# Fitting an antibody to the sheet of ribosomal protein bS6

A methionine lies on the beta sheet of small ribosomal subunit protein bS6, with antibody side chains gathered around its flexible, greasy tip. This bacterial protein, from the Terrabacteria group, is our target, and the binder is an antibody Fv. Every structure and binding effect described here is a computational prediction, not a measurement.

Target: MTKYEILYIIRPNIEEEAKKALVERFDSILTDNGAANLESKDWETRKLAYEIQDFREGIYHIVTLEAATDSEALSEFDRLAKINGDILRHMITKVEA

Starting binder: VH: QVQLVQSGAEVKKPGSSVKVSCKASGGSVSKNAISWVRQAPGQGLEWMGWIFPYLAALNYAQKFQGRVIITADESSNTAYMELNSLKSEDTAVYYCAKGLVEKEGGIPFYNLGILGIWGQGTMVTVSS VL: DIVLTQTPLSLPVSLGDQASISCRSSQSLLHSNGNTYLHWYLQKPGQSPKLLIYKVSNRASGVPDRFSGSGSGTDFTLKISRVEAEDLGVYFCSQGSLFFDITFGAGTKLELK

A model of the two together, with the target as the first chain:
């Protein structure tokens, strides 16, 4: 099991109910594909240095998780986040023991 | 292998500006975090700021706020650092440096504060 | 502002000696994600800095195993088990993580006696 941190940027004009559903959906994508010890929280809303998809700020959400190196958790997250219109960008960091 | 090649040395007058380029090869500047670090003669290293176009993120050291402009141009695969209102104490070697990005199974893993690849440096001399 | 204090500032050695360089941070470098973002660079005369160790103890690619890093919280150490001529130069500790400033220690010059 390796620990990871995922940061993703949500469009700032999302309604609160839709944001909650988005976060719950992407948390479930991770856990359904082998992630364990998932912690998921909003970090902050930040101004962007440039526009992304015509937005000048974004809601930063942070997830920490553990997964086996051969699990599909990260690849499924990456694939689905790329096509989701409410997720502007995402970034994955490996946590060293 | 990413390589960073910087523009040549410059001699500048006080009150002028300098713009140093940092061209990436073997990777995209838009998907790399690029930091700028300077070193005055006989002195240590001083971080000036970084840009990460993928996250639309930019951070300047407080000391350089208002004087430094860091940009990236995807079409030329080049990052730039512009320092305005030059003074003699700005005489230094200016480095660009790339954050670590490791790819495993097609997934990029980011280590932004870790400067894995450095350019050769650009000497900027500010004198009357 | 995080301040990194290196000791010693100058470390004269003979080839084959063990060398040890200390870096102390004004505040903990443990990030909420579990990483500790303390790194080491070597700058040889006339060259750009090169990454040696990242996240306390991870050797960068091509770095010999005679280099090791250790520490936690605010106190960190770089050790060279047997100094070779190519190890001479100035060693910098550094802290840096996502969205925060990067800072450097003042450097430790490893030089022949």
């Amino acid at each position: 099991m390796t620990k990871y941190e995922i940061l993703y940027i949500i469009r700032p004009n999302i309604e609160e109910e839709a944001k909650k559903a988005l976060v719950e959906r992407f948390d479930s994508i991770l856990t359904d594909n082998g992630a364990a010890n998932l912690e998921s929280k909003d970090w902050e809303t930040r101004k962007l240095a440039y526009e992304i998809q015509d937005f000048r700020e974004g809601i930063y959400h942070i997830v920490t998780l553990e997964a086996a190196t051969d699990s599909e958790a990260l690849s499924e997250f990456d694939r689905l986040a790329k096509i989701n219109g409410d997720i502007l960008r995402h970034m994955i960091t490996k946590v060293e023991a | 292998q990413v390589q960073l090649v910087q523009s040549g040395a410059e001699v500048k007058k006080p009150g002028s500006s300098v713009k140093v380029s940092c061209k990436a090869s073997g990777g995209s500047v838009s998907k790399n975090a690029i930091s700028w670090v300077r070193q005055a003669p006989g002195q240590g290293l001083e971080w000036m700021g970084w840009i990460f176009p993928y996250l639309a993120a930019l951070n300047y050291a407080q000391k350089f706020q208002g004087r430094v402009i860091i940009t990236a141009d995807e079409s030329s695969n080049t990052a730039y650092m512009e320092l305005n209102s030059l003074k003699s104490e700005d005489t230094a070697v200016y480095y660009c440096a790339k954050g670590l990005v490791e790819k495993e199974g097609g997934i990029p893993f980011y280590n932004l504060g870790i400067l894995g690849i450095w350019g050769q440096g650009t000497m900027v001399t500010v004198s009357s | 502002d995080i301040v990194l204090t290196q000791t010693p500032l100058s470390l004269p050695v003979s080839l084959g000696d063990q060398a040890s360089i200390s870096c102390r941070s004004s505040q903990s470098l443990l990030h909420s994600n579990g990483n500790t973002y303390l790194h080491w660079y070597l700058q040889k005369p006339g060259q750009s800095p090169k990454l040696l160790i990242y996240k306390v103890s991870n050797r960068a690619s091509g770095v010999p195993d005679r280099f090791s890093g250790s520490g936690s919280g605010t106190d960190f150490t770089l050790k060279i088990s047997r100094v070779e001529a190519e190890d001479l130069g100035v060693y910098f500790c550094s802290q840096g993580s996502l969205f925060f400033d990067i800072t450097f220690g003042a450097g430790t010059k490893l030089e022949l006696k």

Numbering runs sequentially along each chain. Binder residues carry VH or VL, and all others, including that methionine, Met91, belong to the target. Each mutant is made from the best design so far, the baseline, and compared with it.

## VL CDR1 beside Glu5 and the target's tail

With lysine in place of VL Asn33, the binder is predicted to bind much more loosely. The asparagine hydrogen-bonds to Glu5. Lysine might seem a natural partner for that acid, but the mutant has no reliable placement on the target, so its contacts cannot explain the loss.

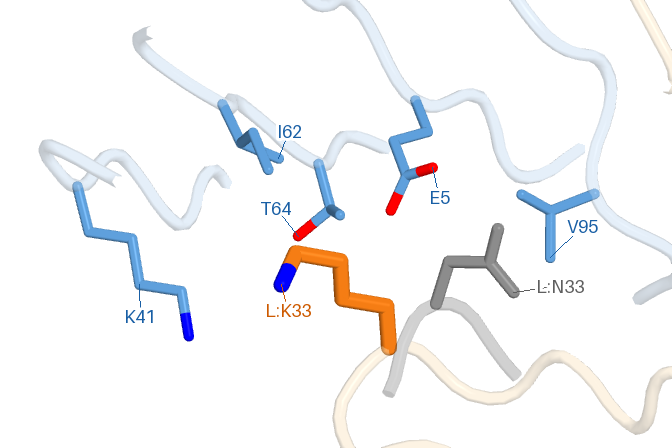
Lysine in place of VL Asn33 near Glu5, Lys41 and Val95, with the old side chain gray, the new one orange and target residues blue. In every panel, a dashed line is a polar contact in that particular model; a bond that most other predictions lack is treated as absent in the text.

For tyrosine in place of VL Asn35, the computed call is strongly unfavorable. The asparagine hydrogen-bonds to the backbone of Lys94 and Glu96 and rests against Val95. A bulky ring probably cannot copy those bonds, though the modelled complex is too uncertain to show what it does instead.

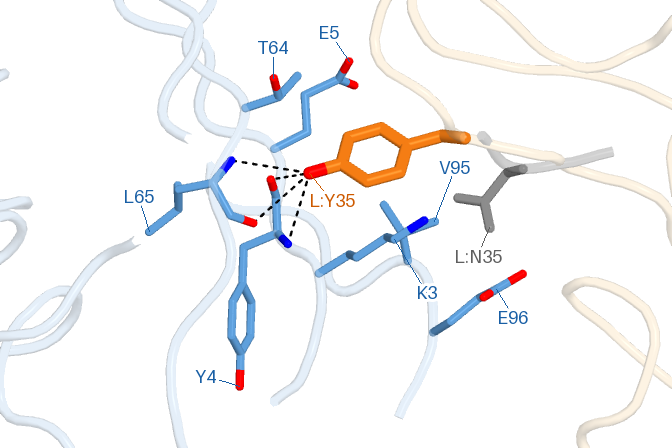
Tyrosine in place of VL Asn35, with Glu5, Val95 and Glu96.

## Tyr50 and the face of the sheet

With asparagine in place of VH Ile51, predicted recognition of the target is better. The isoleucine in CDR2 simply leans on Tyr50, whereas asparagine hydrogen-bonds to it. A small amide seems to suit this loop tyrosine, which offers polar atoms as well as a ring. The mutation joins the baseline.

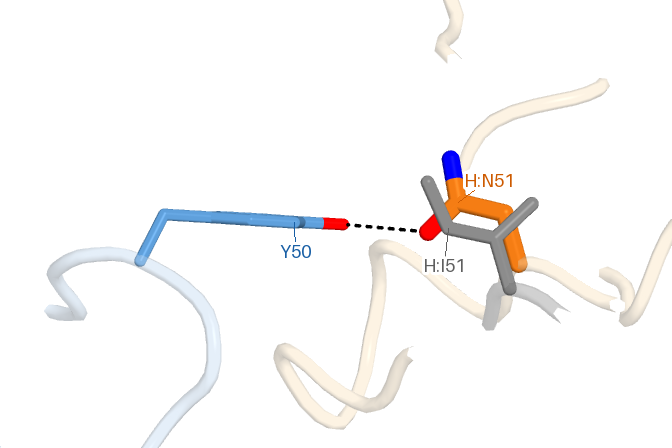
Asparagine in place of VH Ile51, beside Tyr50.

A binder with isoleucine in place of VH Leu55, glycine in place of VH Tyr110, glutamine in place of VL Leu98 and tryptophan in place of VL Phe99 is expected to bind less avidly than the baseline. The isoleucine and tryptophan reach more of the sheet, but positions VH 110 and VL 98 leave Met91, and the backbone pairing of VH 110 with Ile92 disappears. The binder shifts and loses the new bond from VH Asn51 to Tyr50. No single mutation can be blamed.

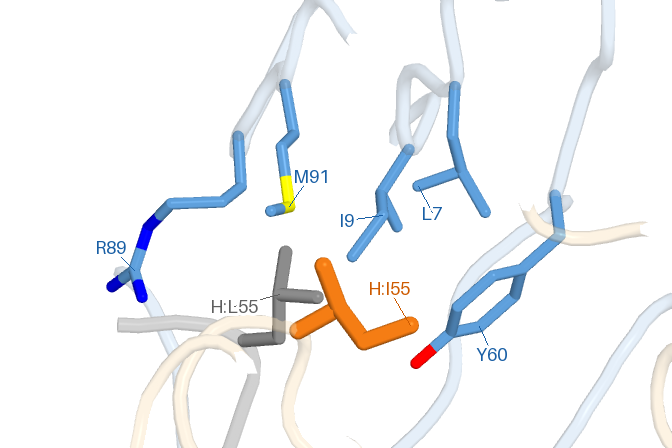
Isoleucine in place of VH Leu55, with Leu7, Tyr60 and Met91.

## The tail and the helix

With isoleucine in place of VL Asn35, predicted binding is much looser. Contact with Val95 survives, but a hydrocarbon side chain cannot hydrogen-bond to the backbone of Lys94 and Glu96. Losing those bonds is the likely cost.

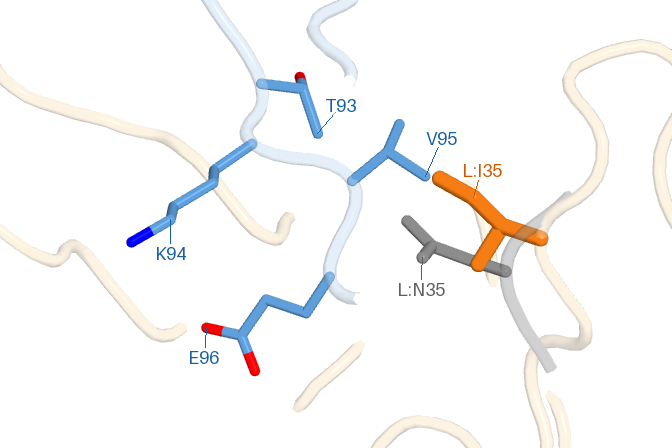
Isoleucine in place of VL Asn35, with Lys94, Val95 and Glu96.

Lysine in place of VH Ile107 draws a strongly unfavorable prediction. The isoleucine in CDR3 lies against Ser75 and Asp78 on a target helix. Despite the nearby acid, the lysine mutant finds no dependable binding arrangement.

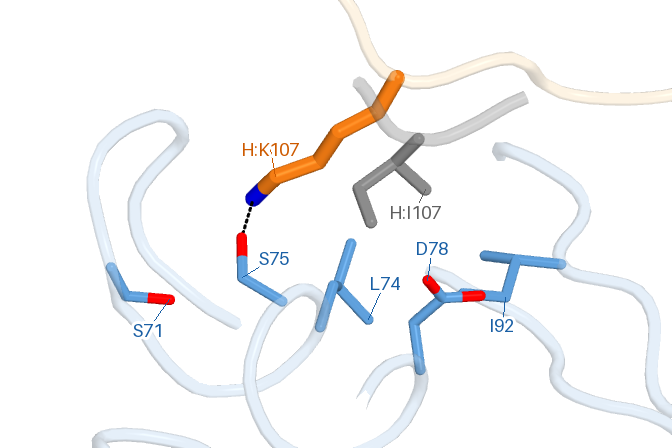
Lysine in place of VH Ile107, with Leu74, Ser75 and Asp78.

With alanine in place of VH Ile107, modelled recognition is far poorer. Alanine touches Asp78 but no longer Ser75, and VH Tyr54 loses its hydrogen bond to the His90 backbone. A methyl group is probably too small to seat the loop against the helix.

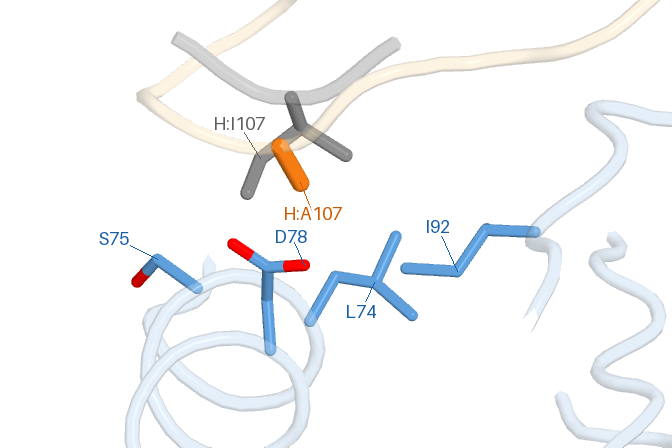
Alanine in place of VH Ile107, with Ser75, Asp78 and Ile92.

## Around Met91

The binder with methionine in place of VH Leu55 is predicted to bind more avidly than the baseline. Leucine contacts Met91, while methionine keeps that contact and extends to Leu7 and Ile9. Its longer, unbranched chain appears to cover this hydrophobic patch better, and it is carried forward.

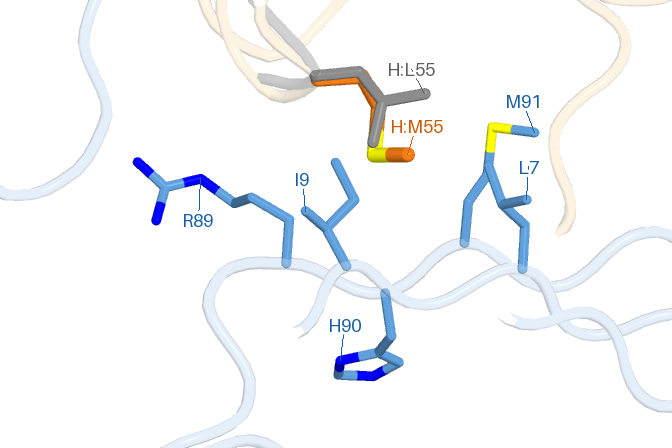
Methionine in place of VH Leu55, with Leu7, Ile9 and Met91.

With leucine in place of VH Tyr54, serine in place of VH Tyr110, valine in place of VH Leu112 and alanine in place of VL Gly34, the binder is expected to bind much more loosely. In the baseline, VH Tyr54 engages Arg89 and the His90 backbone, VH Tyr110 and VH Leu112 cover Met91, and VL Gly34 only brushes the tail. Shrinking the central side chains together plausibly undermines the interface, but no trustworthy complex emerges to confirm it.

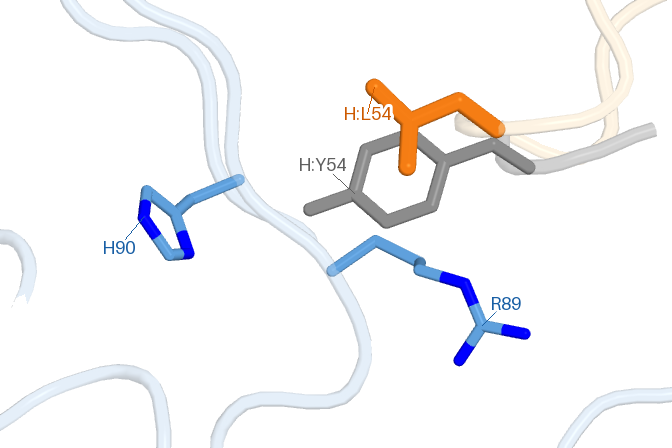
Leucine in place of VH Tyr54, with Arg89 and His90.

## The rim, from Glu96 to Ser75

Tyrosine in place of VL Asn35, now on the updated baseline, is computed to be unfavorable. The ring lies against Val95 and Glu96, but the asparagine's backbone bonds vanish, as does the salt bridge from VL Lys55 to Glu96. In this setting, the added surface contact apparently does not repay the polar losses.

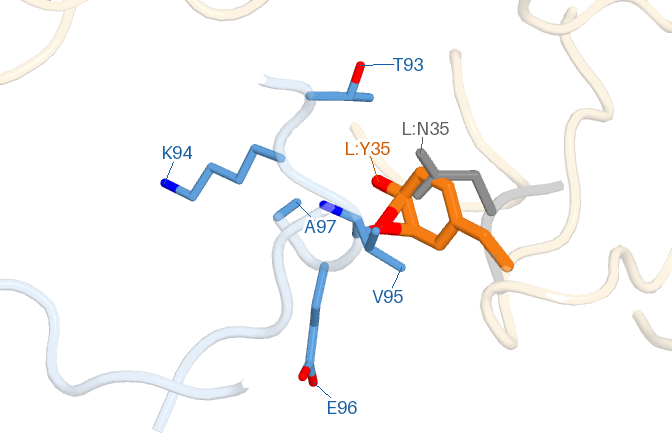
Tyrosine in place of VL Asn35, with Lys94, Val95 and Glu96.

With glutamine in place of VH Ile107, predicted recognition is poorer. Glutamine only grazes Leu74, Ser75, Asp78 and Ile92, where isoleucine sits firmly on the helix. Taken with lysine and alanine, this suggests a need for compact nonpolar bulk, even though serine and aspartate are polar.

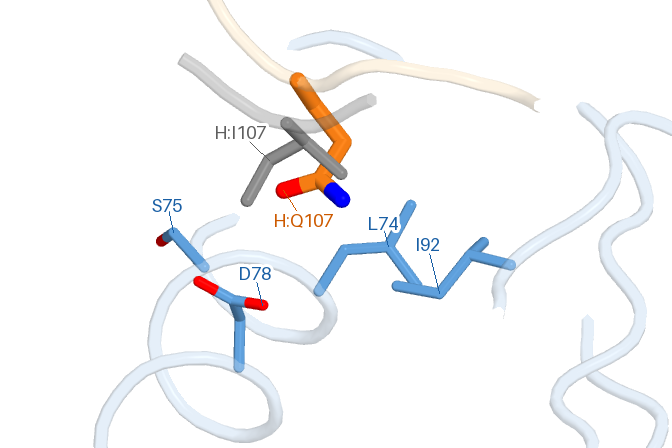
Glutamine in place of VH Ile107, with Leu74, Ser75, Asp78 and Ile92.

The binder with isoleucine in place of VL Tyr37 is expected to bind more avidly than the baseline. The tyrosine hardly reaches Thr93 and the isoleucine makes no lasting target contact, so the benefit looks indirect. The VH Tyr110 backbone now bonds to Thr93, VL Asn33 regains its bond to Glu5 and VL Phe99 meets Trp43, although the salt bridge to Glu96 goes. Removing the ring may let its neighbors settle. This mutation is kept.

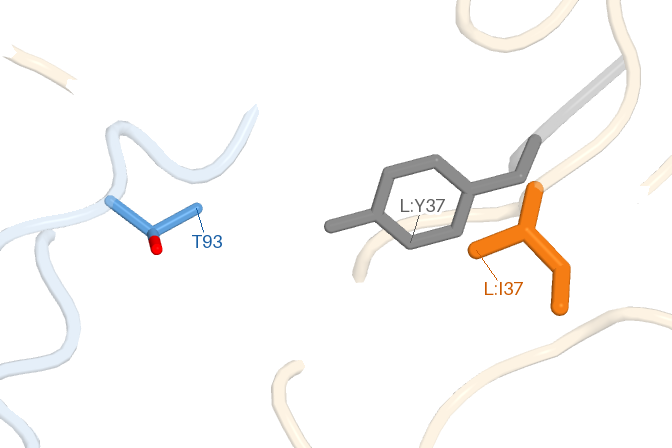
Isoleucine in place of VL Tyr37, beside Thr93.

## The Ala49 loop and the Ile92 strand

With leucine in place of VH Ala56, tyrosine in place of VH Phe109, aspartate in place of VH Tyr110 and threonine in place of VL Asn33, predicted binding is much looser. The binder moves, and both backbone pairings break: VH 56 with Ala49, and VH 110 with Ile92. The aspartate and threonine lose steady contact, and the new tyrosine lands by Glu5 and Trp43, away from the phenylalanine's pocket of Tyr4, Leu74 and Ile92. The individual contributions cannot be separated.

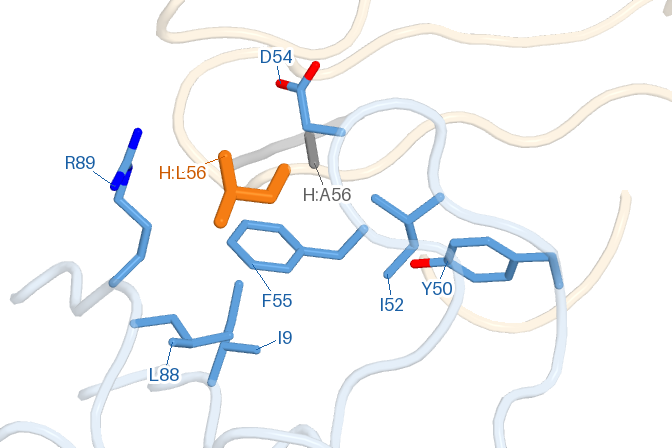
Leucine in place of VH Ala56, with Tyr50, Ile52 and Arg89.

For methionine in place of VH Ala56, tryptophan in place of VH Phe109, and arginine in place of both VL Tyr54 and VL Leu98, the computed call is strongly unfavorable. No credible docking results. Framework residue VL Tyr54 has no stable contact to lose, but the other mutations add bulk at the Ala49 loop and the Tyr4 pocket, and charge beside Met91. Crowding or buried charge could be responsible.

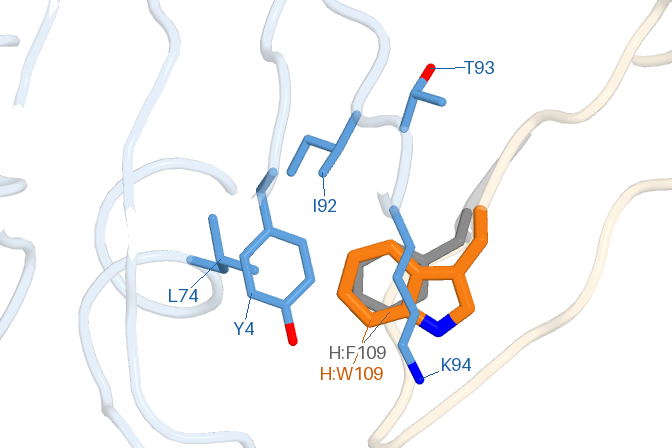
Tryptophan in place of VH Phe109, with Tyr4, Leu74 and Ile92.

## Trp43 and the edges of the site

With isoleucine in place of VL Phe99, predicted recognition is essentially intact. The CDR3 phenylalanine spans Trp43, Arg46 and Tyr60, and isoleucine retains only Trp43. An aromatic ring seems dispensable here, but with no gain, the baseline keeps it.

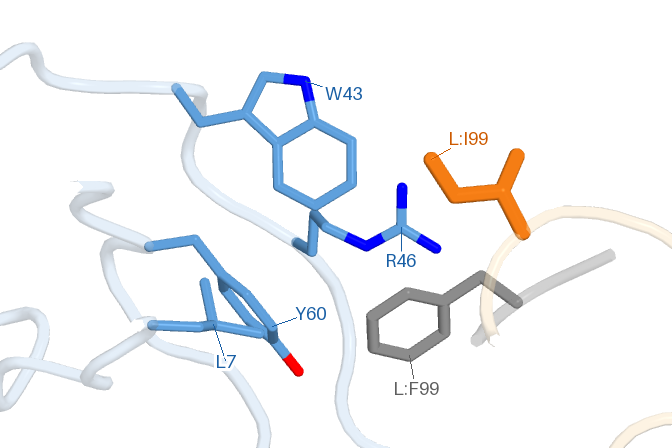
Isoleucine in place of VL Phe99, with Trp43, Arg46 and Tyr60.

A binder with glutamate in place of VH Pro53, valine in place of VH Ile107, tyrosine in place of VH Phe109 and tyrosine in place of VL Asn35 is predicted to bind more avidly than the baseline. The glutamate rests on Tyr50, which proline only skims. Valine, still branched and nonpolar, meets Ser75 and Asp78, while VH Tyr109 fills the phenylalanine's pocket and also reaches Lys94.

VL Tyr35 gives up the backbone bonds but now spans Glu5, Thr93 and Val95, as VL Asn33 lets go of Glu5. Since this tyrosine is unfavorable alone on earlier baselines, either its new surroundings suit it or the other mutations outweigh its cost. All four are carried forward, with the credit undivided.

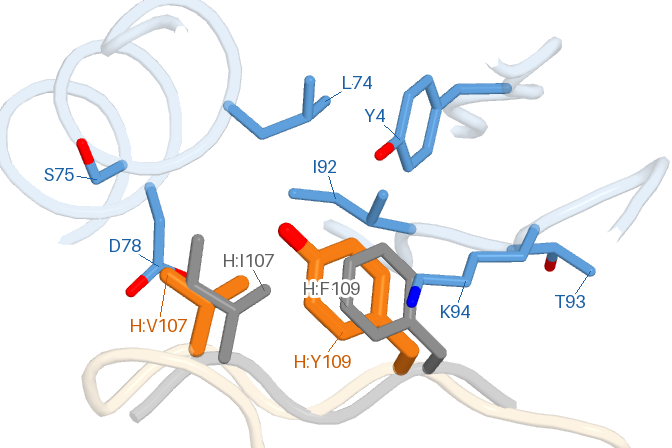
Tyrosine in place of VH Phe109 and valine in place of VH Ile107, with Tyr4, Leu74, Ser75, Asp78 and Ile92.

With leucine in place of VH Ala57, the binder is expected to bind about as before. Alanine scarcely meets Ala49 and Tyr50, whereas leucine reaches Tyr60. Gains elsewhere at Met91 and Arg89 seem offset by losses at Tyr50, Leu74 and Thr93, and the alanine stays.

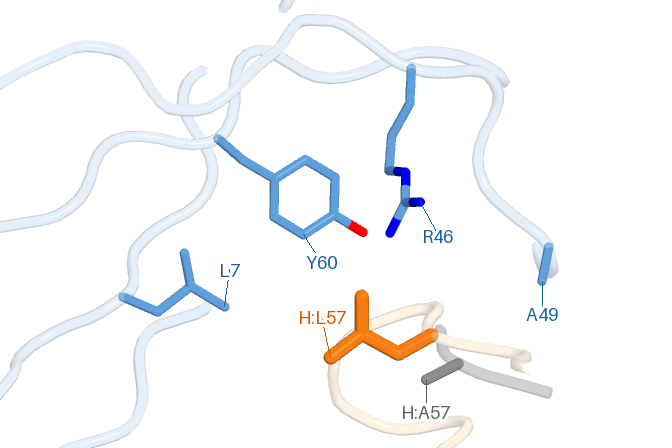
Leucine in place of VH Ala57, with Ala49 and Tyr60.

For glutamine in place of VH Glu104, leucine in place of VH Asn111, leucine in place of VL Tyr35 and threonine in place of VL Ile37, the prediction is strongly unfavorable. The binder shifts, and none of the new residues holds the target. The salt bridge from VH Glu104 to Lys94 is gone, along with the hold of VL 35 and VL 37 on Val95. Together these losses probably release this end of the site.

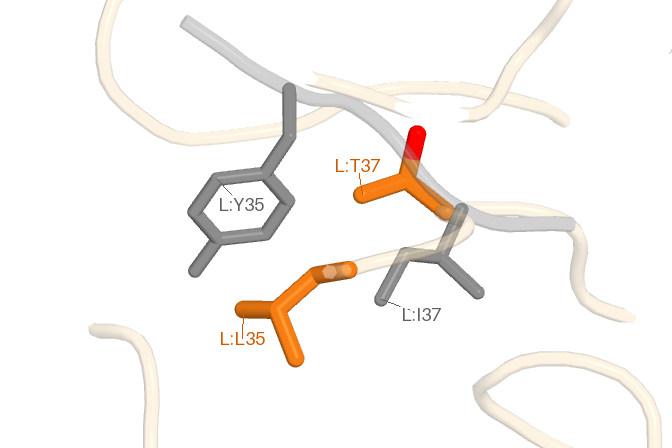
Leucine in place of VL Tyr35 and threonine in place of VL Ile37, with the old binder laid onto the new pose and no target residue close enough to draw.

## What bS6 wants from a binder

The best design overall carries VH Asn51, VH Glu53, VH Met55, VH Val107, VH Tyr109, VL Tyr35 and VL Ile37. It is predicted to bind far better than the starting binder, and its interface is modelled with confidence.

Final binder: VH: QVQLVQSGAEVKKPGSSVKVSCKASGGSVSKNAISWVRQAPGQGLEWMGWNFEYMAALNYAQKFQGRVIITADESSNTAYMELNSLKSEDTAVYYCAKGLVEKEGGVPYYNLGILGIWGQGTMVTVSS VL: DIVLTQTPLSLPVSLGDQASISCRSSQSLLHSNGYTILHWYLQKPGQSPKLLIYKVSNRASGVPDRFSGSGSGTDFTLKISRVEAEDLGVYFCSQGSLFFDITFGAGTKLELK

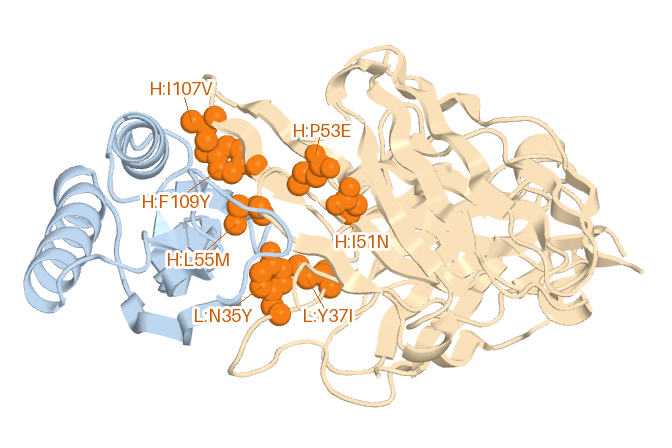
The whole final complex, with the target pale blue, the binder pale orange and side chains that differ from the start as orange spheres.

The predictions favor a hydrophobic cover over Met91, built from VH Tyr110, VH Leu112, VL Leu98 and a methionine at VH 55 that extends to Leu7 and Ile9. Around it, they favor designs that keep VH Ala56 paired with the Ala49 backbone, VH Tyr110 with Ile92, and VH Tyr54 with Arg89 and His90.

Further out, the favored choices are a small hydrogen-bonding residue at VH 51 for Tyr50, a branched nonpolar one at VH 107 for the helix, and phenylalanine or tyrosine at VH 109 for the Tyr4 pocket. The best design also keeps an acid at VH 104 facing Lys94. Isoleucine is preferred to tyrosine at VL 37, and VL 99 accepts isoleucine or phenylalanine. At VL 35, asparagine beats each lone replacement, and tyrosine advances only in company.

The predictions argue against placing lysine at VL 33 or VH 107 just because an acid is near, and against alanine or glutamine at VH 107. They also disfavor combinations that enlarge VH Ala56 or strip the ring from VH Tyr110, although neither change is tested alone.